# Tuning a minibinder against a bacterial thioesterase-like protein

The starting design was an 87-residue minibinder that laid its β-strands across the helices and strands of a bacterial fluoroacetyl-CoA-specific thioesterase-like domain-containing protein. All structures and binding outcomes described here were computed, and none was tested by experiment.

Target sequence: MDTLKVGMTHSEEWEVTENLCTTRGDYKVFSTPSMTRFVEMASQSLAAPYLKPGQGQVGVSVNIRHLAPTPIGKKVRADVELTGIDRRRLTFKVKVFDDVEQVGEAEHDRFVIDVDKYIERLRKKIGPPQPGNQRPS

Starting binder sequence: GKKVFNKFGLTITFAPQYEFIDNKIRKAVFVIIEDKKTGKRFSIIFYLKDGKLVKFPEANSSQKLSKEAEKFILKEAKKILEEYEKQ

Predicted complex (target, then binder):
Amino acid sequence: MDTLKVGMTHSEEWEVTENLCTTRGDYKVFSTPSMTRFVEMASQSLAAPYLKPGQGQVGVSVNIRHLAPTPIGKKVRADVELTGIDRRRLTFKVKVFDDVEQVGEAEHDRFVIDVDKYIERLRKKIGPPQPGNQRPS
Amino acid sequence: GKKVFNKFGLTITFAPQYEFIDNKIRKAVFVIIEDKKTGKRFSIIFYLKDGKLVKFPEANSSQKLSKEAEKFILKEAKKILEEYEKQ
């Protein structure tokens, strides 16, 4: 019934807490790595309701531009649009705002995986179990 | 499957699926919360660790939930994850 379609949107809002910041002299500001995580989380959340049992999703690429600083304690909003679907590959366009201006933009690709097949692919690269190697349960 | 609730002035969607958490693949539930009045959304991912409900990532949502909404979400997420673990 509910299917993922190009043009679907989602927005997400975070507070810039200390763990999301980098230090610039006496100031703490929203870091580019944290903005990247925010873009990924917001895009993932758009798609999440449409995944089937046994599925997950992984990031493929993030092309991000951090356009302006946002101080600690302020809020950021990610506005996400699903702009492409090619089989299991999803393409998102994201804009990031604080309360003053647009502070970022990104194009982000994710891939919908069958978890059992993904683990099998990993297992082939790891090889037979070795002492100290453990698999997720 | 996905479960959707309209309660407490919110649309609350629970979407069980796998997630990569702490270098492990885990059964998780994505909880997407939309405030019907403002249209603002945020999400929380829950999983079970030693039978206890845990958030991932350490979410920094600015939206505050009423005590009633939070209690409902925690209870329902745990119920869904317990059922999911049996599969």
């Amino acid at each position: 019934m509910d299917t993922l379609k190009v043009g679907m949107t989602h927005s997400e809002e975070w507070e810039v807490t200390e763990n999301l910041c980098t230090t610039r002299g006496d100031y703490k500001v929203f870091s580019t790595p944290s903005m990247t995580r925010f873009v990924e989380m917001a895009s993932q959340s758009l798609a999440a309701p449409y995944l089937k049992p046994g599925q997950g999703q992984v990031g493929v690429s993030v092309n991000i531009r951090h356009l302006a600083p946002t101080p600690i304690g302020k809020k950021v909003r990610a506005d996400v649009e699903l702009t492409g679907i090619d089989r299991r590959r999803l393409t998102f366009k994201v804009k990031v705002f604080d309360d003053v201006e647009q502070v970022g933009e990104a194009e982000h690709d994710r891939f919908v995986i069958d978890v059992d097949k993904y683990i099998e692919r990993l297992r082939k690269k790891i090889g037979p179990p070795q002492p100290g190697n453990q698999r997720p349960s | 499957g996905k479960k959707v609730f309209n309660k407490f002035g919110l649309t609350i969607t629970f979407a069980p699926q796998y997630e990569f958490i702490d270098n492990k693949i885990r059964k998780a539930v994505f909880v997407i919360i939309e405030d019907k009045k403002t249209g603002k959304r945020f999400s929380i991912i829950f999983y079970l660790k030693d039978g206890k409900l845990v958030k991932f990532p350490e979410a920094n949502s600015s939206q505050k939930l009423s005590k009633e909404a939070e209690k409902f979400i925690l209870k329902e997420a745990k119920k869904i994850l317990e059922e999911y673990e049996k599969q």

At the centre of the interface, binder Phe30 and Ile32 rested on the target helix bearing Gln44, Ala48 and Pro49. On one side, binder Tyr18 paired its backbone with target Gln55, while binder Phe20 and Ile25 covered a hydrophobic patch that included Val58, Val115 and Ile119. On the other, the binder's fourth strand and a loop around Asn60 followed the target from His10 to Leu20. Each step changed the current lead, meaning the best binder design up to that point.

## Step 1

Tyr18 was changed to Gln, Asn23 to Trp, Arg41 to Thr and Asn60 to Arg. On the target, Tyr18 had touched Gly54, Gln55 and Val115; Arg41 had met Thr9, His10 and Glu13; and Asn60 had met Glu15, Thr17 and Leu20. Asn23 had no steady partner.

The variant was a poorer predicted binder and was dropped. Gln18 kept only target Val115, Thr41 met His10 and Ser11, and Trp23 and Arg60 merely grazed the surface. Lost backbone pairing at positions 18, 41 and 60 offered a plausible cause.

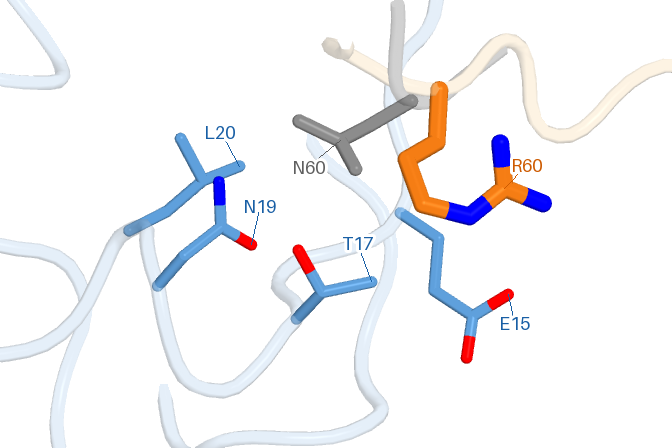
Binder Asn60 to Arg near target Glu15, Thr17, Asn19 and Leu20, with the old side chain gray, the new one orange and target residues blue. Dashes in these pictures mark polar contacts in a single prediction; the text goes by what most predictions agree on, which may be fewer bonds.

## Step 2

Tyr18 to Glu was paired with Arg41 to Lys, replacing the ring beside target Gln55 and Val115 and the side chain against target His10.

The modelled interaction got weaker, so the starting design remained the current lead. The variant could not be placed reliably on the target, though a carboxylate would probably suit the hydrophobic Val115 less well than an aromatic ring.

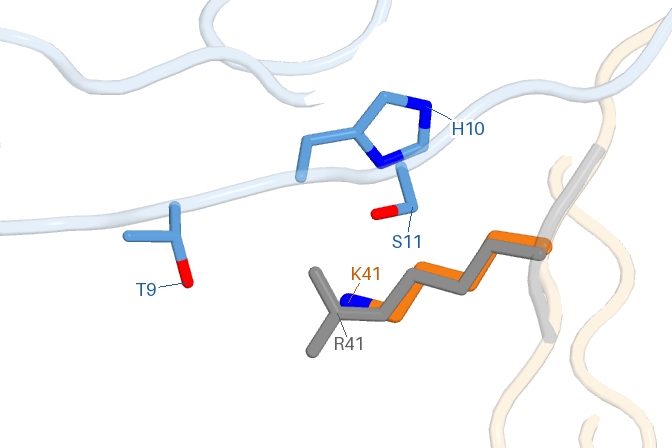
Binder Arg41 to Lys beside target Thr9, His10 and Ser11.

## Step 3

Arg41 to Lys was next combined with Asn60 to Gly. The arginine had lain along target Thr9, His10 and Glu13, and the asparagine had hydrogen-bonded to target Glu15 and Thr17.

This pair was expected to enhance affinity and was carried forward. Lys41 stayed against target His10, while Gly60 only brushed Trp14, Glu15 and Thr17. These sparser contacts did not explain the gain, but the tolerance of lysine here pointed to Glu18 as the likelier problem in step 2.

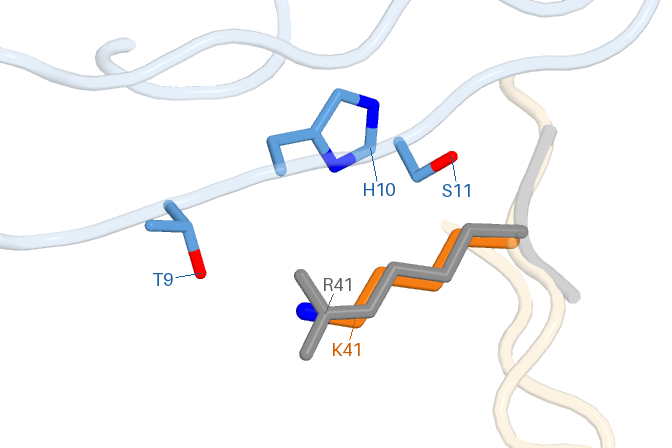
Binder Arg41 to Lys, shown with target Thr9, His10 and Ser11.

## Step 4

The changes were Ser43 to Thr, Asp50 to Asn, Pro57 to Glu and Ala59 to Asn. Ser43 had hydrogen-bonded to target Glu12 and Ser45, and Ala59 had touched target Trp14 and Leu20. The other two had no steady contact in the current lead.

A better predicted binder resulted, and all four changes were kept. Thr43 preserved the serine's bonds, Glu57 grazed target Arg37, Asn59 added a hydrogen bond to target Asn19, and Asn50 stayed clear. Threonine favors β-strands and may have steadied this one, although its effect was not isolated.

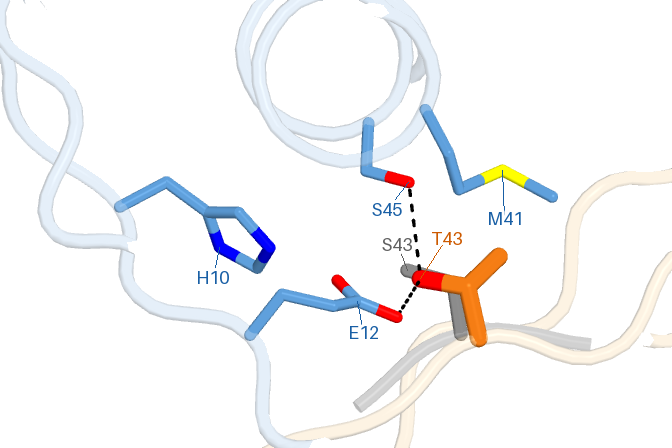
Binder Ser43 to Thr among target His10, Glu12, Met41 and Ser45.

## Step 5

Lys40, salt-bridged to target Glu13 and close to target Lys75, was changed to Arg. Phe56, which skimmed target Arg37, became Tyr.

Together they were expected to reduce affinity, and neither was kept. Arg40 reproduced the lysine's contacts, while Tyr56 made no lasting ones. The cost may have been indirect, since binder Ile45 lost target Met41 and binder Asn59 lost its bond to Asn19.

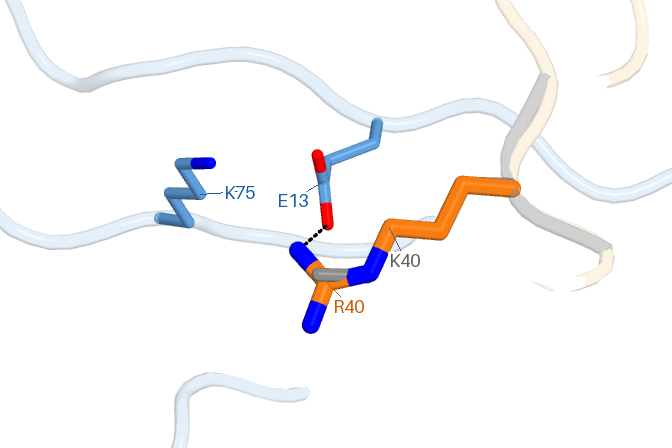
Binder Lys40 to Arg near target Glu13 and Lys75.

## Step 6

Ile32 to Val came with Tyr84 to Pro. Ile32 had rested on target Ser45 and Pro49, while Tyr84, in the binder's helix, had lain against target Pro53 and hydrogen-bonded to its backbone.

The modelled interaction became far weaker, and the pair was discarded. The shorter Val32 no longer reached Pro49, and Pro84 had no stable partner. Lost packing and proline's tendency to break helices could both have contributed.

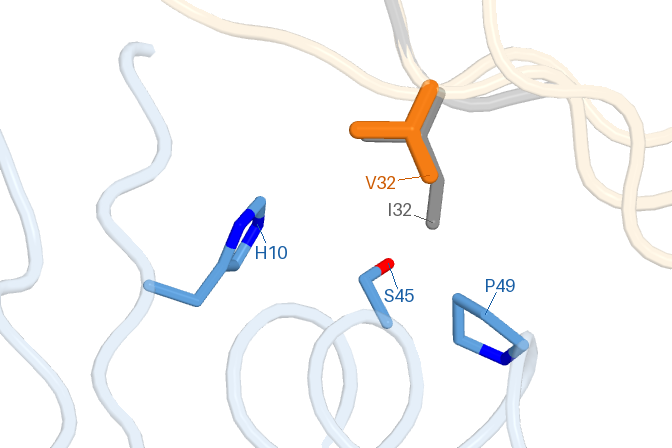
Binder Ile32 to Val with target His10, Ser45 and Pro49.

## Step 7

Phe8 was changed to Tyr and Lys24 to Glu. Neither had made consistent contact with the target.

Predicted binding was about the same, and the current lead stood. Both new residues also stayed off the interface, which probably explained why even a charge reversal mattered so little.

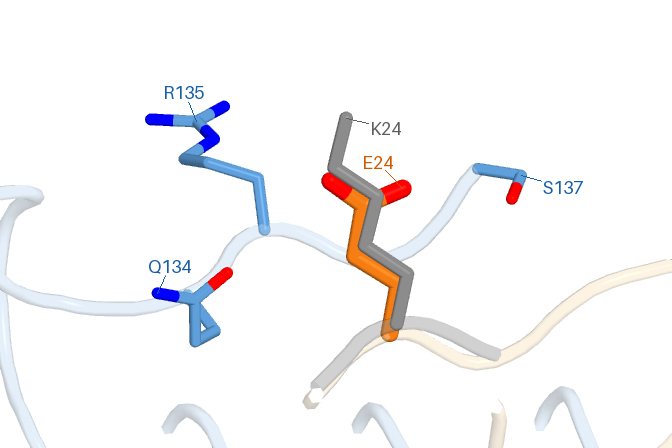
Binder Lys24 to Glu with target Gln134, Arg135 and Ser137.

## Step 8

This step combined Phe30 to Pro, Gly39 to Thr, Phe42 to Tyr and Tyr84 to Val. Phe30 had covered target Gln44 and Ala48, and Tyr84 had held target Pro53. The others had lightly touched the target strand from Ser11 to Glu13.

The result, a far poorer predicted binder with no dependable binding position, was rejected. Proline probably disrupted the binder's third strand, and the rings at 30 and 84 were gone, but these effects could not be separated.

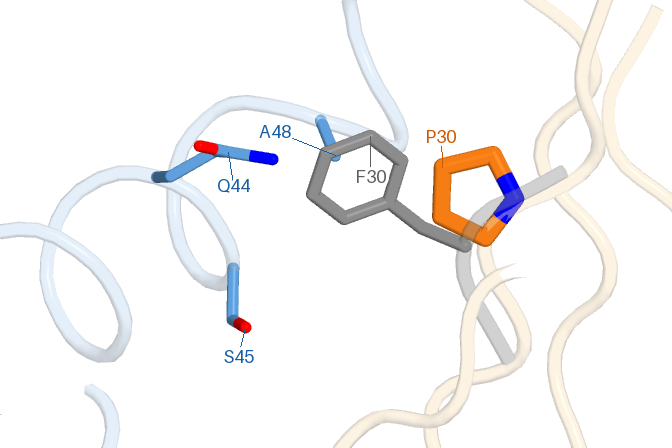
Binder Phe30 to Pro opposite target Gln44, Ser45 and Ala48.

## Step 9

Ala15 was changed to Val, Ile25 to Asn, Phe30 to Tyr and Glu57 to Gln. Ala15 and Phe30 had both met target Ala48, Ile25 had covered target Val115 and Ile119, and Glu57 had just reached target Arg37.

These changes were expected to reduce affinity greatly and were not retained. No trustworthy arrangement of the complex emerged. A polar asparagine facing hydrophobic residues was one possible cause, and crowding around Ala48 another.

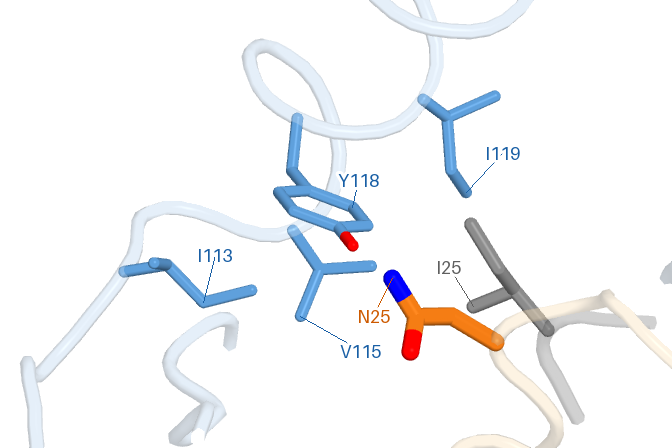
Binder Ile25 to Asn facing target Ile113, Val115, Tyr118 and Ile119.

## Step 10

Lys41 to Glu was made with Ser61 to Arg. Lys41 had leaned on target His10 and paired backbones with Glu13, while Ser61 had brushed target Trp14.

The modelled interaction weakened sharply, leaving the current lead in place. Glu41 kept the lysine's contacts and added a hydrogen bond to His10, and Arg61 found no steady partner. Farther away, binder Tyr84 lost target Pro53 and binder Tyr18 lost its packing against Gln55, suggesting that the binder had shifted.

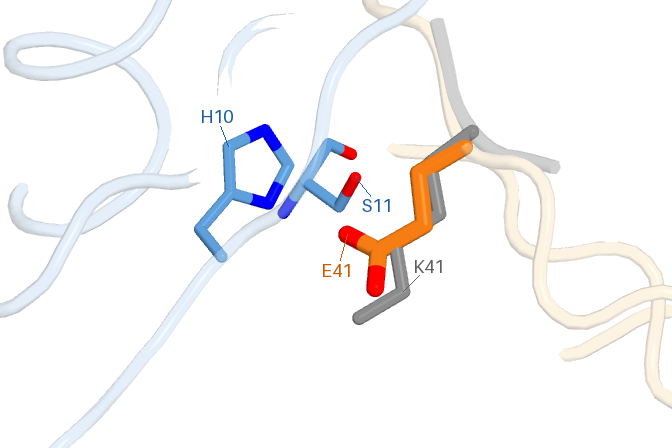
Binder Lys41 to Glu beside target His10 and Ser11.

## Step 11

Lys2, which lay against target Pro49, was changed to Tyr, and Lys41, against target His10, was returned to Arg.

This was a much poorer predicted binder and was set aside. Tyr2 still met Pro49, and Arg41 gained contacts with target His10 and Ser11, so local contacts did not explain the drop. Elsewhere, binder Asn59 lost target Asn19 and Leu20, and binder Tyr84 lost its bond to Pro53, which may have mattered more.

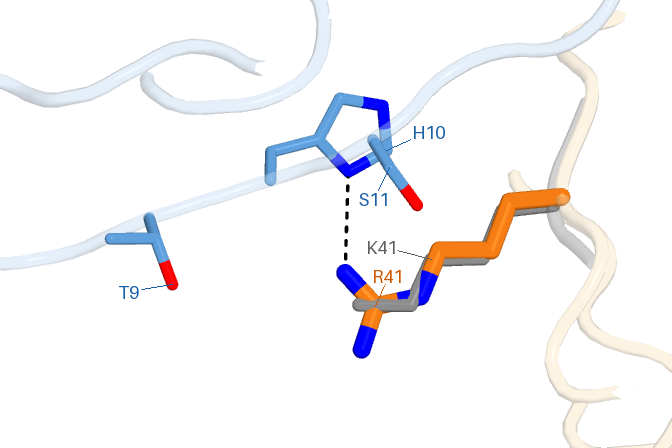
Binder Lys41 to Arg near target Thr9, His10 and Ser11.

## Step 12

Phe20 to Ser was combined with Gln87 to Tyr. Phe20 had nestled against target Val58, Ile113 and Tyr118, whereas Gln87 had scarcely reached target Pro53.

Expected affinity hardly moved, and the pair was not adopted. Ser20 gave up the ring's contacts, while Tyr87 settled against Pro53. Either Phe20 contributed less than its contacts implied, or gains elsewhere offset its loss.

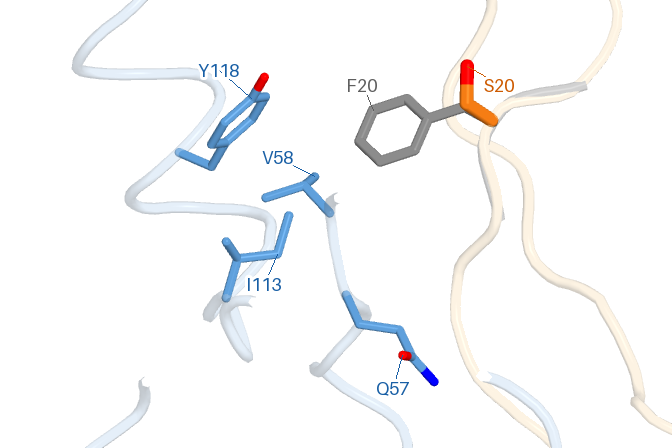
Binder Phe20 to Ser with target Gln57, Val58, Ile113 and Tyr118.

## Step 13

Asn59 alone was changed back to Ala. It had touched target Trp14 and Leu20 and hydrogen-bonded to target Asn19.

The modelled interaction was essentially unchanged, so Asn59 stayed. Alanine kept only the Leu20 contact, suggesting that the hydrogen bond was dispensable and that the gain in step 4 came mainly from the other changes.

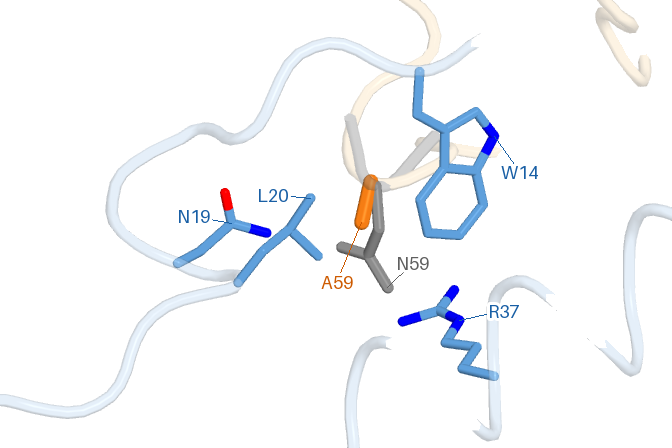
Binder Asn59 to Ala near target Trp14, Asn19, Leu20 and Arg37.

## Step 14

Ala77, a binder helix residue with no steady target contact, was changed to Ser.

The change was expected to reduce affinity and was dropped. Ser77 also stayed off the target, yet binder Ile45 lost target Met41 and binder Asn59 lost its bond to Asn19. Serine is more polar and less suited to helices than alanine, so it may have disturbed the fold supporting the interface.

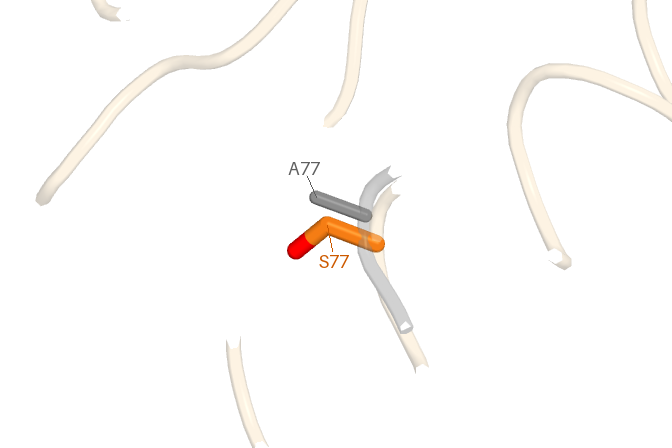
Binder Ala77 to Ser, with no target residue near enough to be drawn.

## Step 15

Ile32, on target Ser45 and Pro49, was changed to Leu, and Tyr84, bonded to target Pro53, to Phe.

Predicted binding fell steeply, and both were rejected. Leu32 kept the same partners, but Phe84 lost Pro53, and binder Tyr18 came away from target Gln55. The tyrosine hydroxyl may have anchored this edge, although an effect of leucine's different shape could not be excluded.

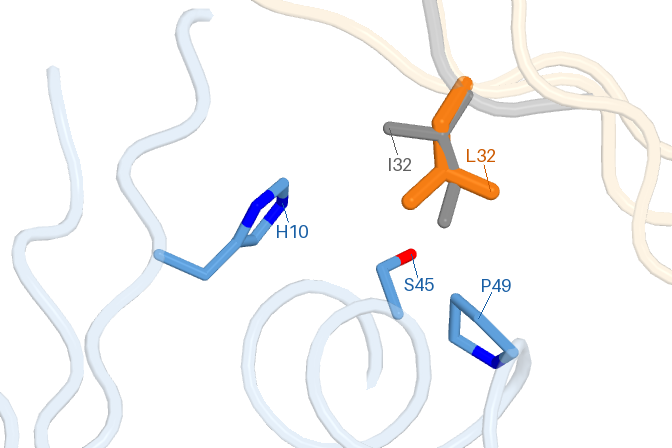
Binder Ile32 to Leu beside target His10, Ser45 and Pro49.

## Step 16

Ile25 to Leu was paired with Ser61 to Met. Ile25 had rested on target Val115 and Ile119, and Ser61 had made glancing contact with target Trp14.

The modelled interaction got stronger, making this the current lead. Leu25 kept the isoleucine's partners, while Met61 and nearby binder Glu58 now lay against Trp14. Methionine's flexible, nonpolar chain suits an indole ring and was a plausible source of the gain, though Leu25 may have shared in it.

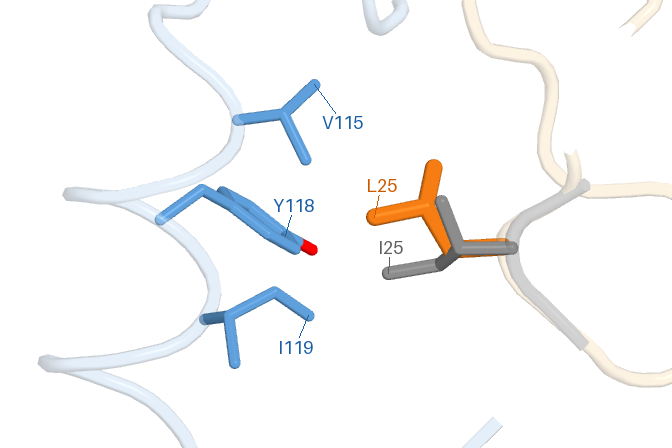
Binder Ile25 to Leu facing target Val115, Tyr118 and Ile119.

## Step 17

Glu19, which hydrogen-bonded to target Gln44, was changed to Asp.

This single change gave a better predicted binder and was carried forward. Asp19 made the same bond, so the contacts did not explain the difference. A shorter side chain may have lost less freedom on binding.

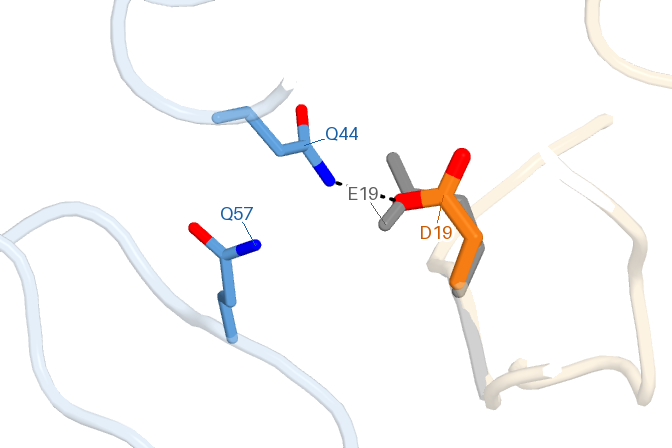
Binder Glu19 to Asp near target Gln44 and Gln57.

## Step 18

Tyr18 was changed to Leu, Phe30 to Arg, Ile32 to Val and Lys41 to Arg. Their respective target partners had included Gln55, Ala48, Pro49 and His10.

A large reduction in affinity was expected, and the variant was discarded. Its position on the target was uncertain. Placing a charge over Ala48 while trimming other packing side chains was a likely cause, but no change was isolated.

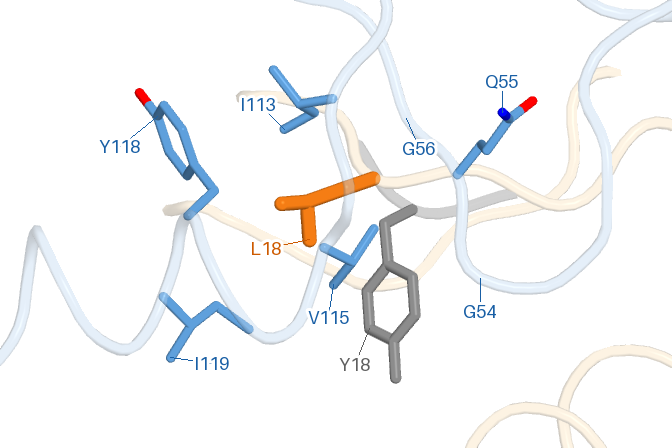
Binder Tyr18 to Leu with target Gly54, Gln55, Val115 and their neighbours.

## The resulting design and what the target wants

The best design came from step 17 and was a far better predicted binder than the start. It carried Glu19 to Asp, Ile25 to Leu, Arg41 to Lys, Ser43 to Thr, Asp50 to Asn, Pro57 to Glu, Ala59 to Asn, Asn60 to Gly and Ser61 to Met.

Final binder sequence: GKKVFNKFGLTITFAPQYDFIDNKLRKAVFVIIEDKKTGKKFTIIFYLKNGKLVKFEENGMSQKLSKEAEKFILKEAKKILEEYEKQ

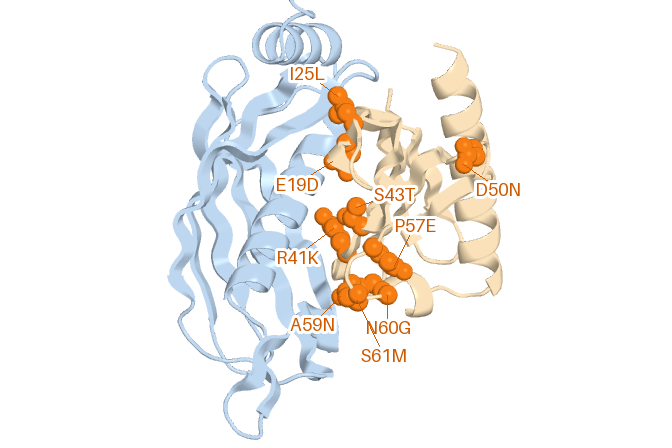
The final complex, with the target pale blue, the binder pale orange and side chains that differ from the start as orange spheres.

The predictions favored nonpolar cover for the target's helices: binder Phe30 and Ile32 over Ala48 and Pro49, and Leu25 against Val115 and Ile119. They also favored tyrosines at binder positions 18 and 84, which combined packing with hydrogen bonds to the target backbone at Gln55 and Pro53. Most of this evidence came from grouped changes.

Among polar positions, the clearest preference was for the short Asp19 facing target Gln44. The favored designs also held Thr43 at target Glu12 and Ser45, Lys41 at target His10, and a loop with Gly60 and Met61 beside target Trp14.

The predictions argued against proline in the binder's strand or helix, polar or charged replacements at 18, 25 and 30, and serine at the supporting position 77. Extra hydrogen bonds alone were a poor guide, as those gained at position 41 came with much weaker modelled binding. The better predicted binders kept the central packing and the tyrosine anchors while adjusting the side chains around them.